Side-chain chemistry at a carboxypeptidase regulatory-like domain

A surface that mixes hydrophobic side chains with acidic and basic ones poses a chemical problem: a binder must cover the nonpolar parts while leaving each charge a partner or access to water. The target here, a carboxypeptidase regulatory-like domain-containing protein from Myxococcota, presented such a surface across its strands and loops. All structures and binding outcomes below came from computational prediction, and none was measured.

Target sequence: MMTRWMLLILLAACGATPSPTTTPTPTPIPTQPGYLSADGTRVNAERVYVGDCAPAGSRGGCHEITLRPDGTYRNFLYDAAITGTYTIAGTTVTLTGDDPAMSEQLTLSPDGEKLGTLTLKHTAPE

Starting binder sequence: MEEIYRMINELIELAKKNNNEELVKDAEKIKEYLDKGDLRTAIKGLFEAFQGVEASVKDPYVRHEKRRGIKDLLFAVQRELKRREAEASQ

Here is the predicted structure of the unmutated complex.
């Protein structure tokens, strides 16, 4: 007698509120990080990576590398620029300068926050 | 070319004062390429030296002085190369 309705009452009390579901839904494995183009060879929006800057009181700015979605880059060296085209393959960014002697390869961190020793510049909130 | 040789000699002196033997060796080798008229290889060497100074020098003022000096040389040699290429194309 106790087992039929008392167990149902206990089970109902235990199951009355569904727990929050925290199990992630399986998703298709993305082929590329979200900041890259679909084929992973370019960024999907302009990204600026910043390195060292001229000290206070000196003329000039920072060492900055800009990657553009059109496949062009600018490597700004304080007050002068190298330009060219780039491609991304996995974590390797190949910068091909308009002057080939100024070409280089850099490692892009998995989260896209670092390019070589340069750190992604975040746009200030508006 | 006289300005370029002044600049690379100043870079070598700076590197010696800071006991940066690797930069002295690199700059002297770049000077050999300048002597041969191989400006494109000199530019490549200067660009590689620019990249190398960031890792090897801890003092940010010394690091910037060296990197700026190398950058100034790099673009000075590039301007000379472009000038020679323009003359060759008449």
């Amino acid at each position: 007698m106790m087992t039929r309705w008392m167990l149902l009452i206990l089970l109902a009390a235990c199951g009355a509120t569904p727990s929050p579901t925290t199990t992630p839904t399986p998703t298709p494995i993305p082929t590329q990080p979200g900041y890259l183009s679909a084929d992973g060879t370019r960024v999907n929006a302009e990204r600026v990576y910043v390195g060292d800057c001229a000290p206070a009181g000196s003329r000039g700015g920072c060492h900055e590398i800009t990657l553009r979605p059109d496949g062009t880059y600018r490597n700004f060296l304080y007050d002068a620029a190298i330009t060219g085209t780039y491609t991304i393959a996995g974590t390797t960014v190949t910068l091909t300068g308009d002057d080939p002697a100024m070409s280089e390869q850099l490692t892009l961190s998995p989260d896209g926050e670092k390019l070589g020793t340069l750190t992604l510049k975040h746009t200030a909130p508006e | 070319m006289e300005e370029i040789y002044r600049m690379i000699n100043e870079l070598i002196e700076l590197a010696k004062k800071n006991n940066n033997e690797e930069l002295v060796k690199d700059a002297e080798k770049i000077k050999e390429y300048l002597d041969k008229g191989d400006l494109r290889t000199a530019i490549k060497g200067l660009f590689e030296a620019f990249q190398g100074v960031e890792a090897s020098v801890k003092d940010p003022y010394v690091r910037h002085e060296k990197r700026r000096g190398i950058k100034d040389l790099l673009f000075a040699v590039q301007r000379e190369l472009k000038r020679r290429e323009a003359e060759a194309s008449q």

The 90-residue minibinder met the target with helices 3 and 4. Each mutant carried one substitution in the binder and was compared with the parent sequence, meaning the best design up to that point.

Mutant 1. R67N replaced Arg67 in helix 4, which formed a salt bridge with target Asp52, hydrogen-bonded to target His63 and Tyr78, and lay against that tyrosine. The mutant was far less likely to bind, by the model. No reliable pose emerged, perhaps because the short, neutral asparagine could not take over these interactions.

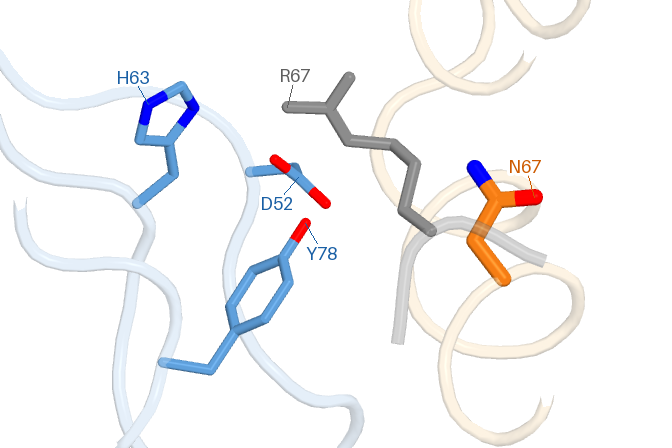
R67N overlaid on the parent's pose near target Asp52, His63 and Tyr78, with the old side chain gray, the new one orange and target residues blue. Dashes in these pictures mark polar contacts in a single prediction; the text counts only contacts that most of the models share.

Mutant 2. R67T exchanged the same arginine, with its links to target Asp52, His63 and Tyr78, for threonine. Computed binding dropped sharply. Thr67 only grazed Tyr78. Binder Glu54 gained a hydrogen bond to Tyr78 and binder Arg63 paired with Asp52, but binder His64 left Tyr78 and binder Arg68 lost its salt bridge to target Asp79. The damage apparently spread along helix 4.

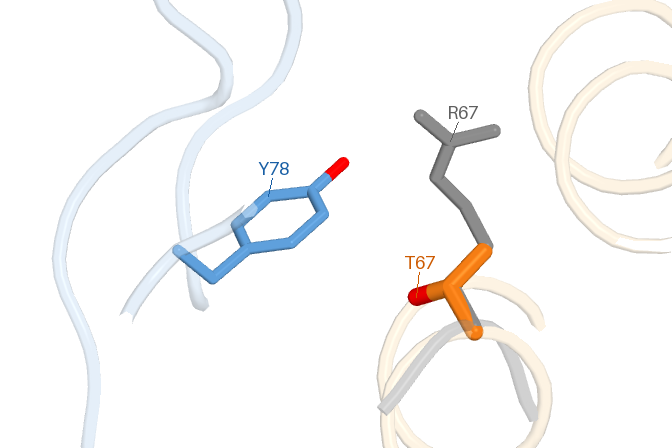
R67T beside target Tyr78, with the old binder overlaid on the new pose.

Mutant 3. R67G removed the side chain that reached target Asp52, His63 and Tyr78. The predicted effect was strongly negative. Gly67 made no lasting contact and the pose shifted; glycine's flexibility may also have loosened the helix.

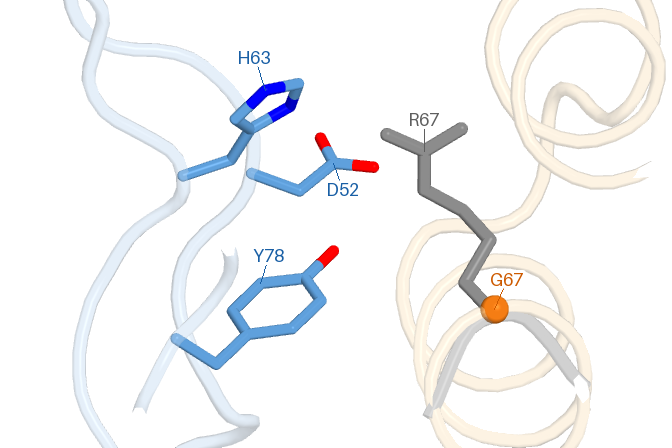
R67G with target Asp52, His63 and Tyr78.

Mutant 4. R40H altered Arg40 in helix 3, which only brushed the target loop at Asp99 and Ala101. The substitution was predicted to be harmless. His40 kept a faint contact with Ala101, and there had probably been little to lose. The parent sequence stayed the same.

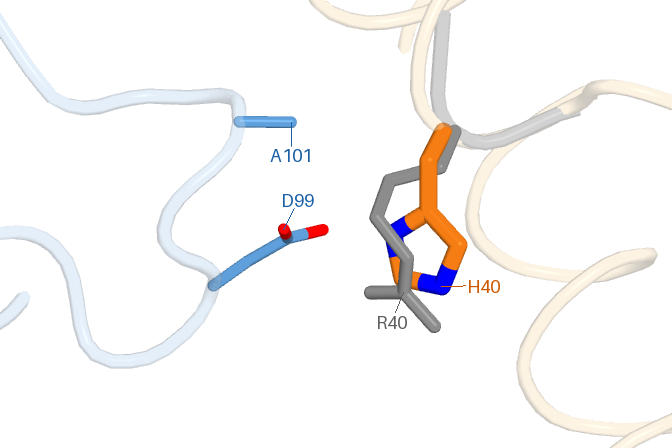
R40H with target Asp99 and Ala101.

Mutant 5. R68M replaced Arg68 in helix 4, which hydrogen-bonded to the backbone of target Arg59 and formed a salt bridge with target Asp79. This mutant was predicted to bind more tightly and became the parent sequence. Met68 rested against target Arg59 and Tyr78. Binder Tyr61 and His64 gained hydrogen bonds to the backbone of target Ala56 and Arg59, respectively, and binder Arg63 paired with target Asp52. A flexible, uncharged side chain plausibly suited the neighboring ring and positive charge, letting the helix settle against the loop.

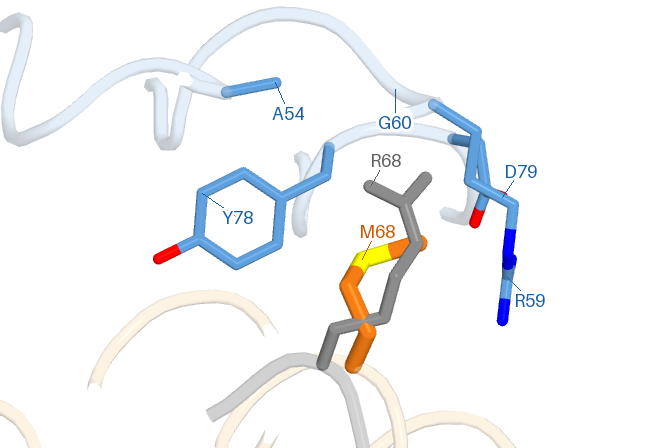
R68M with target Arg59, Tyr78 and Asp79.

Mutant 6. R67K substituted lysine for Arg67, which in the new parent still touched target Tyr78 and hydrogen-bonded to it and to target His63, but no longer paired with Asp52. Computed binding went down steeply. The model found no dependable pose, suggesting that positive charge alone could not stand in for arginine's flat, hydrogen-bonding guanidinium group.

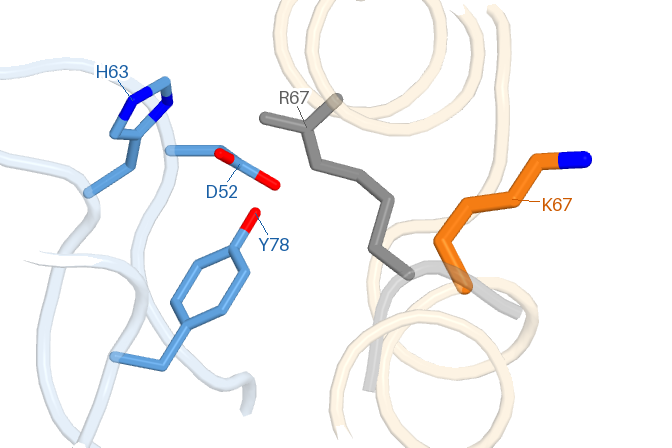
R67K overlaid on the parent's pose near target Asp52, His63 and Tyr78.

Mutant 7. F75I replaced the helix 4 phenylalanine that covered target Ala80 and Ala81. The mutant was predicted to bind more weakly. Ile75 reached only Ala80, and a new salt bridge from binder Arg40 to target Asp99 did not compensate. A broad ring probably covered these small strand residues better than a branched side chain could.

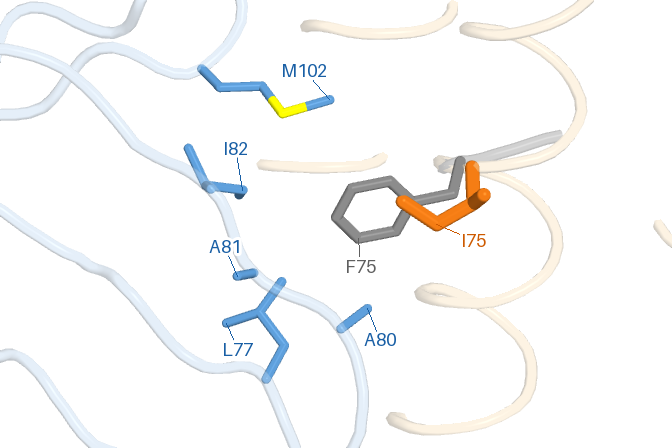
F75I with target Leu77, Ala80 and Ala81.

Mutant 8. H64T changed the helix 4 histidine that lay against target Ala54, Pro55 and Tyr78 and hydrogen-bonded to the Arg59 backbone. The substitution was predicted to be harmful. Thr64 kept Ala54 and Tyr78 and hydrogen-bonded to the backbone of target Cys53, but lost Pro55 and Arg59, while binder Tyr61 lost its bond to target Ala56. Threonine seemed too small to span this loop.

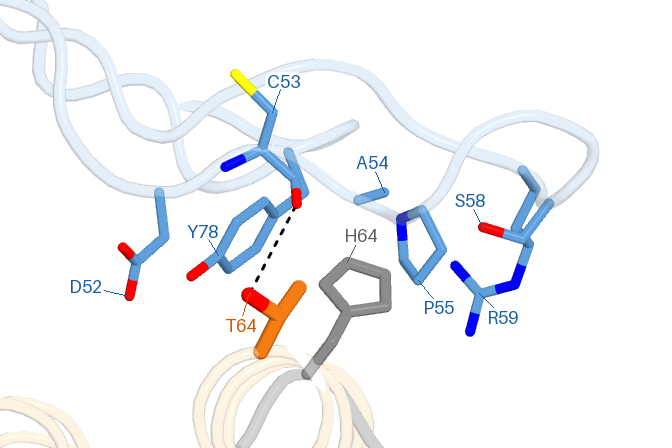
H64T with target Cys53, Ala54, Pro55, Arg59 and Tyr78.

Mutant 9. E54T replaced Glu54 in helix 3, which touched and hydrogen-bonded to target Thr117 but sat near the like charge of target Asp52. Computed binding was essentially unchanged, so the parent was kept. Thr54 had no persistent contact. Binder Phe50 gained contact with target His63, while binder Gln51 lost its hydrogen bond to target Glu104. Relief of repulsion may have offset the lost bonds.

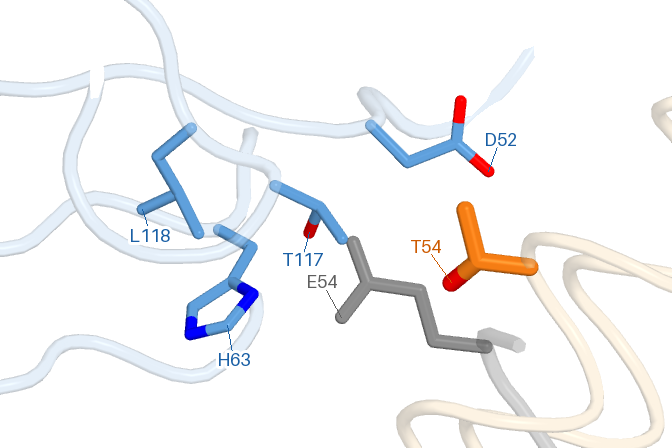
E54T with target Asp52, His63 and Thr117.

Mutant 10. E54R reversed the charge of the same glutamate, next to target Asp52 and Thr117. By the model, this mutant was about as likely to bind as the parent, which was retained. Arg54 kept the Thr117 contacts and formed a salt bridge with Asp52. The pair may have added little because binder Arg63 already served that aspartate.

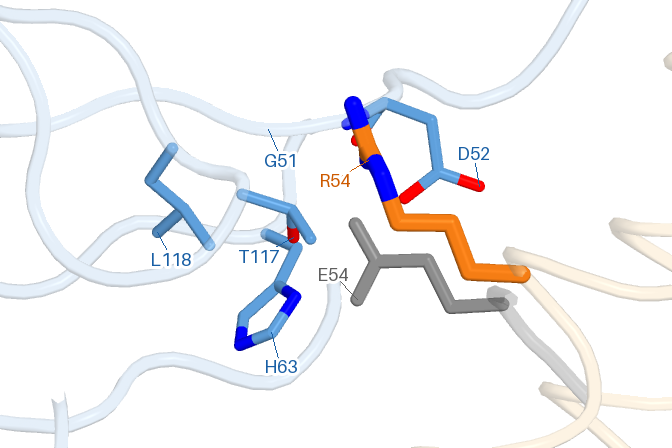
E54R with target Asp52 and Thr117.

Mutant 11. R67W put tryptophan in place of the arginine that hydrogen-bonded to target His63 and Tyr78. Much weaker binding was predicted. Trp67 lay against target Asp52 and Tyr78 but made neither hydrogen bond. A bulky ring probably crowded this polar spot and screened the aspartate from water.

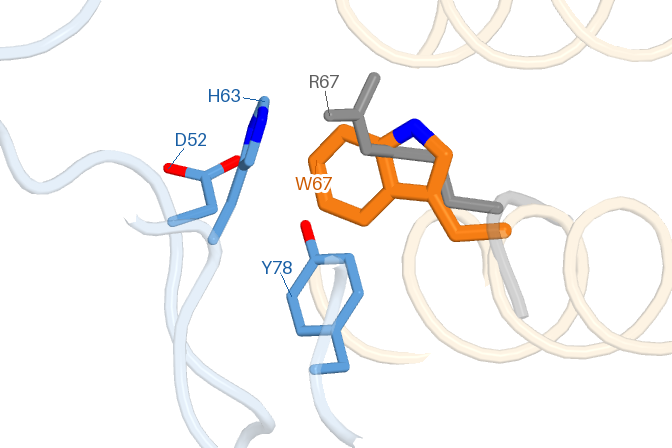
R67W with target Asp52, His63 and Tyr78.

Mutant 12. R67T, now alongside Met68, again removed the arginine bonded to target His63 and Tyr78. Computed binding went up, and this became the parent sequence. Thr67 hardly touched Tyr78, but binder Glu54 gave up its hydrogen bond to target Thr117 to touch and hydrogen-bond to His63, and binder Arg40 paired with target Asp99. The smaller residue probably made room for Glu54. This mutant differed from mutant 2 only at position 68, so threonine's predicted benefit depended on its neighbor, perhaps because Met68 supported Tyr78.

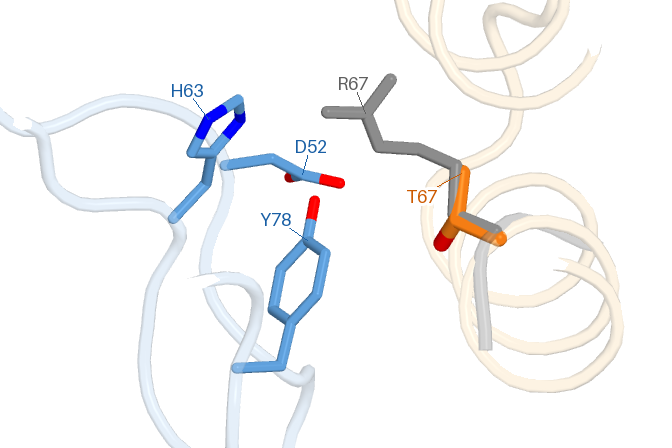
R67T with target Asp52, His63 and Tyr78.

Mutant 13. P60L replaced Pro60 in helix 4, which made only glancing contact with target Pro55. The predicted effect was negative and large. Leu60 held no stable contact, and binder Asp72 no longer sat near target Asp79. Those contact changes did not explain so great a loss.

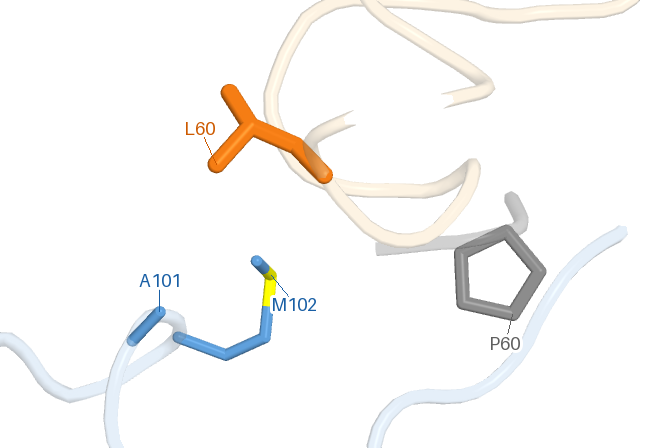
P60L with target Ala101 and Met102, the old binder overlaid on the new pose.

Mutant 14. Q51K changed the helix 3 glutamine that hydrogen-bonded to target Glu104. The predicted effect was neutral, and the substitution was not carried forward. Lys51 formed a salt bridge with Glu104, presumably worth no more than the hydrogen bond once the cost of shedding water was paid.

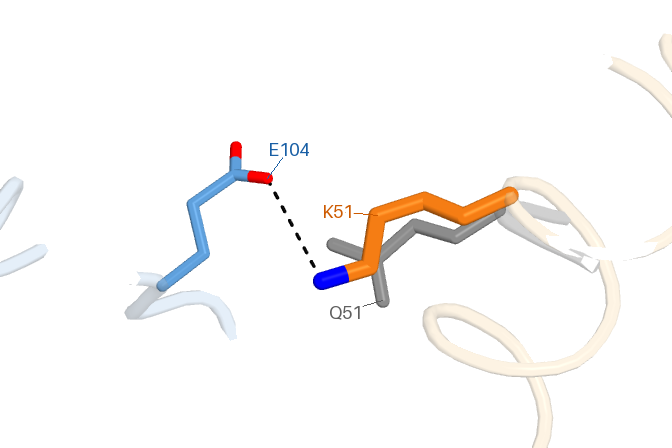
Q51K with target Glu104.

Mutant 15. E54D shortened binder Glu54, which now hydrogen-bonded to target His63 and Tyr78 while remaining near Asp52. The model rated this mutant much less likely to bind. It gave no trustworthy pose. Aspartate probably kept the repulsion without the reach for those bonds. Position 54 had tolerated change beside Arg67 and may have mattered more once it inherited the arginine's partners.

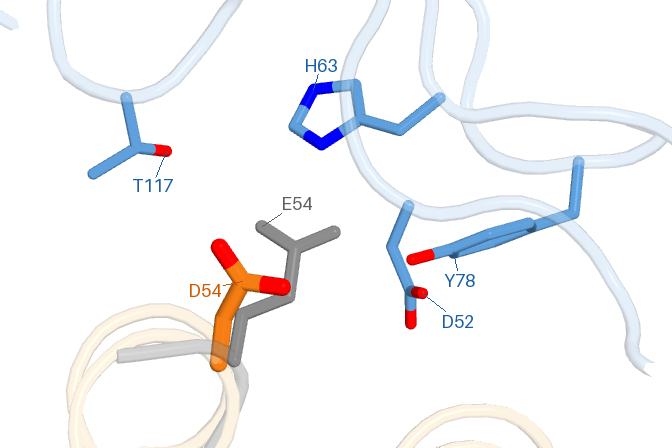
E54D overlaid on the parent's pose near target Asp52, His63, Tyr78 and Thr117.

Mutant 16. T67F enlarged the threonine that only skimmed target Tyr78. The substitution was predicted to be very harmful. Phe67 pressed against target Asp52 and Tyr78, and binder Glu54 lost its contacts with target His63. As with tryptophan, an aromatic ring seemed to occupy space better used by a polar group.

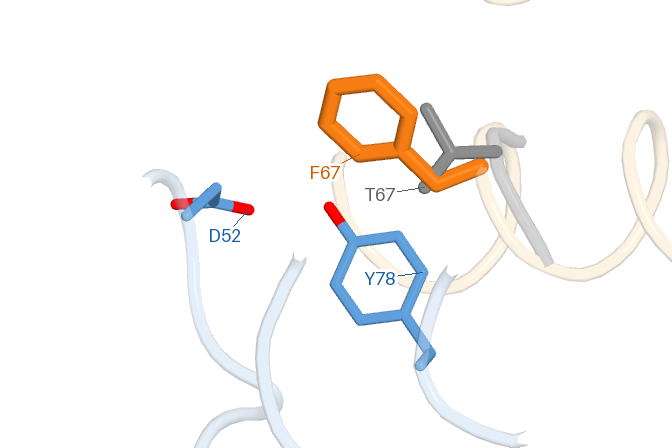
T67F with target Asp52 and Tyr78.

Mutant 17. P60V placed valine at binder Pro60, in light contact with target Pro55. Computed binding held about level, and the parent was kept. Val60 packed against Pro55. Proline was therefore not essential, and the contrast with leucine suggested a preference for compact side chains.

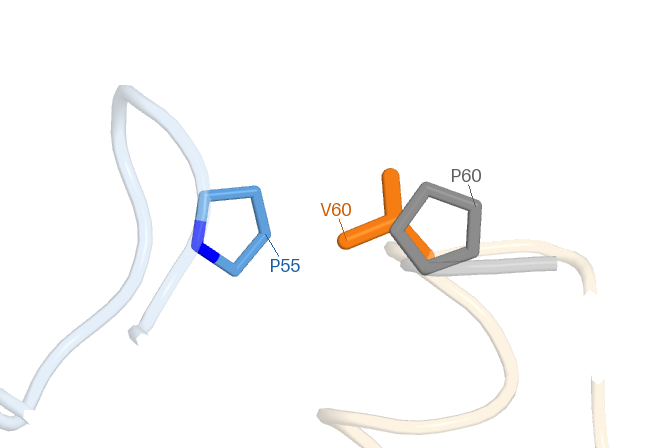
P60V with target Pro55.

The best design was mutant 12, which carried R68M and R67T. It was predicted to bind far more tightly than the starting design, with a confidently modelled interface.

Final binder sequence: MEEIYRMINELIELAKKNNNEELVKDAEKIKEYLDKGDLRTAIKGLFEAFQGVEASVKDPYVRHEKTMGIKDLLFAVQRELKRREAEASQ

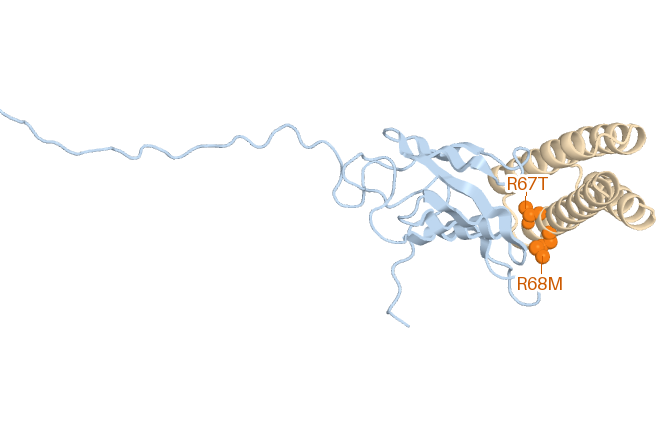
The final complex, with the target pale blue, the binder pale orange and the side chains that differ from the start as orange spheres.

The predictions favored broad nonpolar coverage with carefully placed polar groups. Binder Ile43, Phe47, Phe50 and Leu74 together covered target Leu77, Tyr78, Ile82, Ala101 and Met102, although none was varied. Where tested, the binder did better with phenylalanine than isoleucine at 75, over target Ala80 and Ala81, and with histidine than threonine at 64, against the loop from target Ala54 to Arg59. Uncharged methionine at 68 suited target Arg59 and Tyr78.

With Met68 present, the model preferred threonine at binder position 67 together with glutamate at 54, long enough to reach target His63 and Tyr78. Binder Arg63, Lys71 and Asp72 supplied partners for target Asp52, Asp79 and Arg59, respectively, while new salt bridges from positions 51 and 54 brought no predicted gain. The predictions argued against aromatic rings or lysine at 67, leucine at 60, and aspartate at 54 beside Thr67. They also disfavored shrinking Arg67 while Arg68 remained, so those two positions were best chosen together.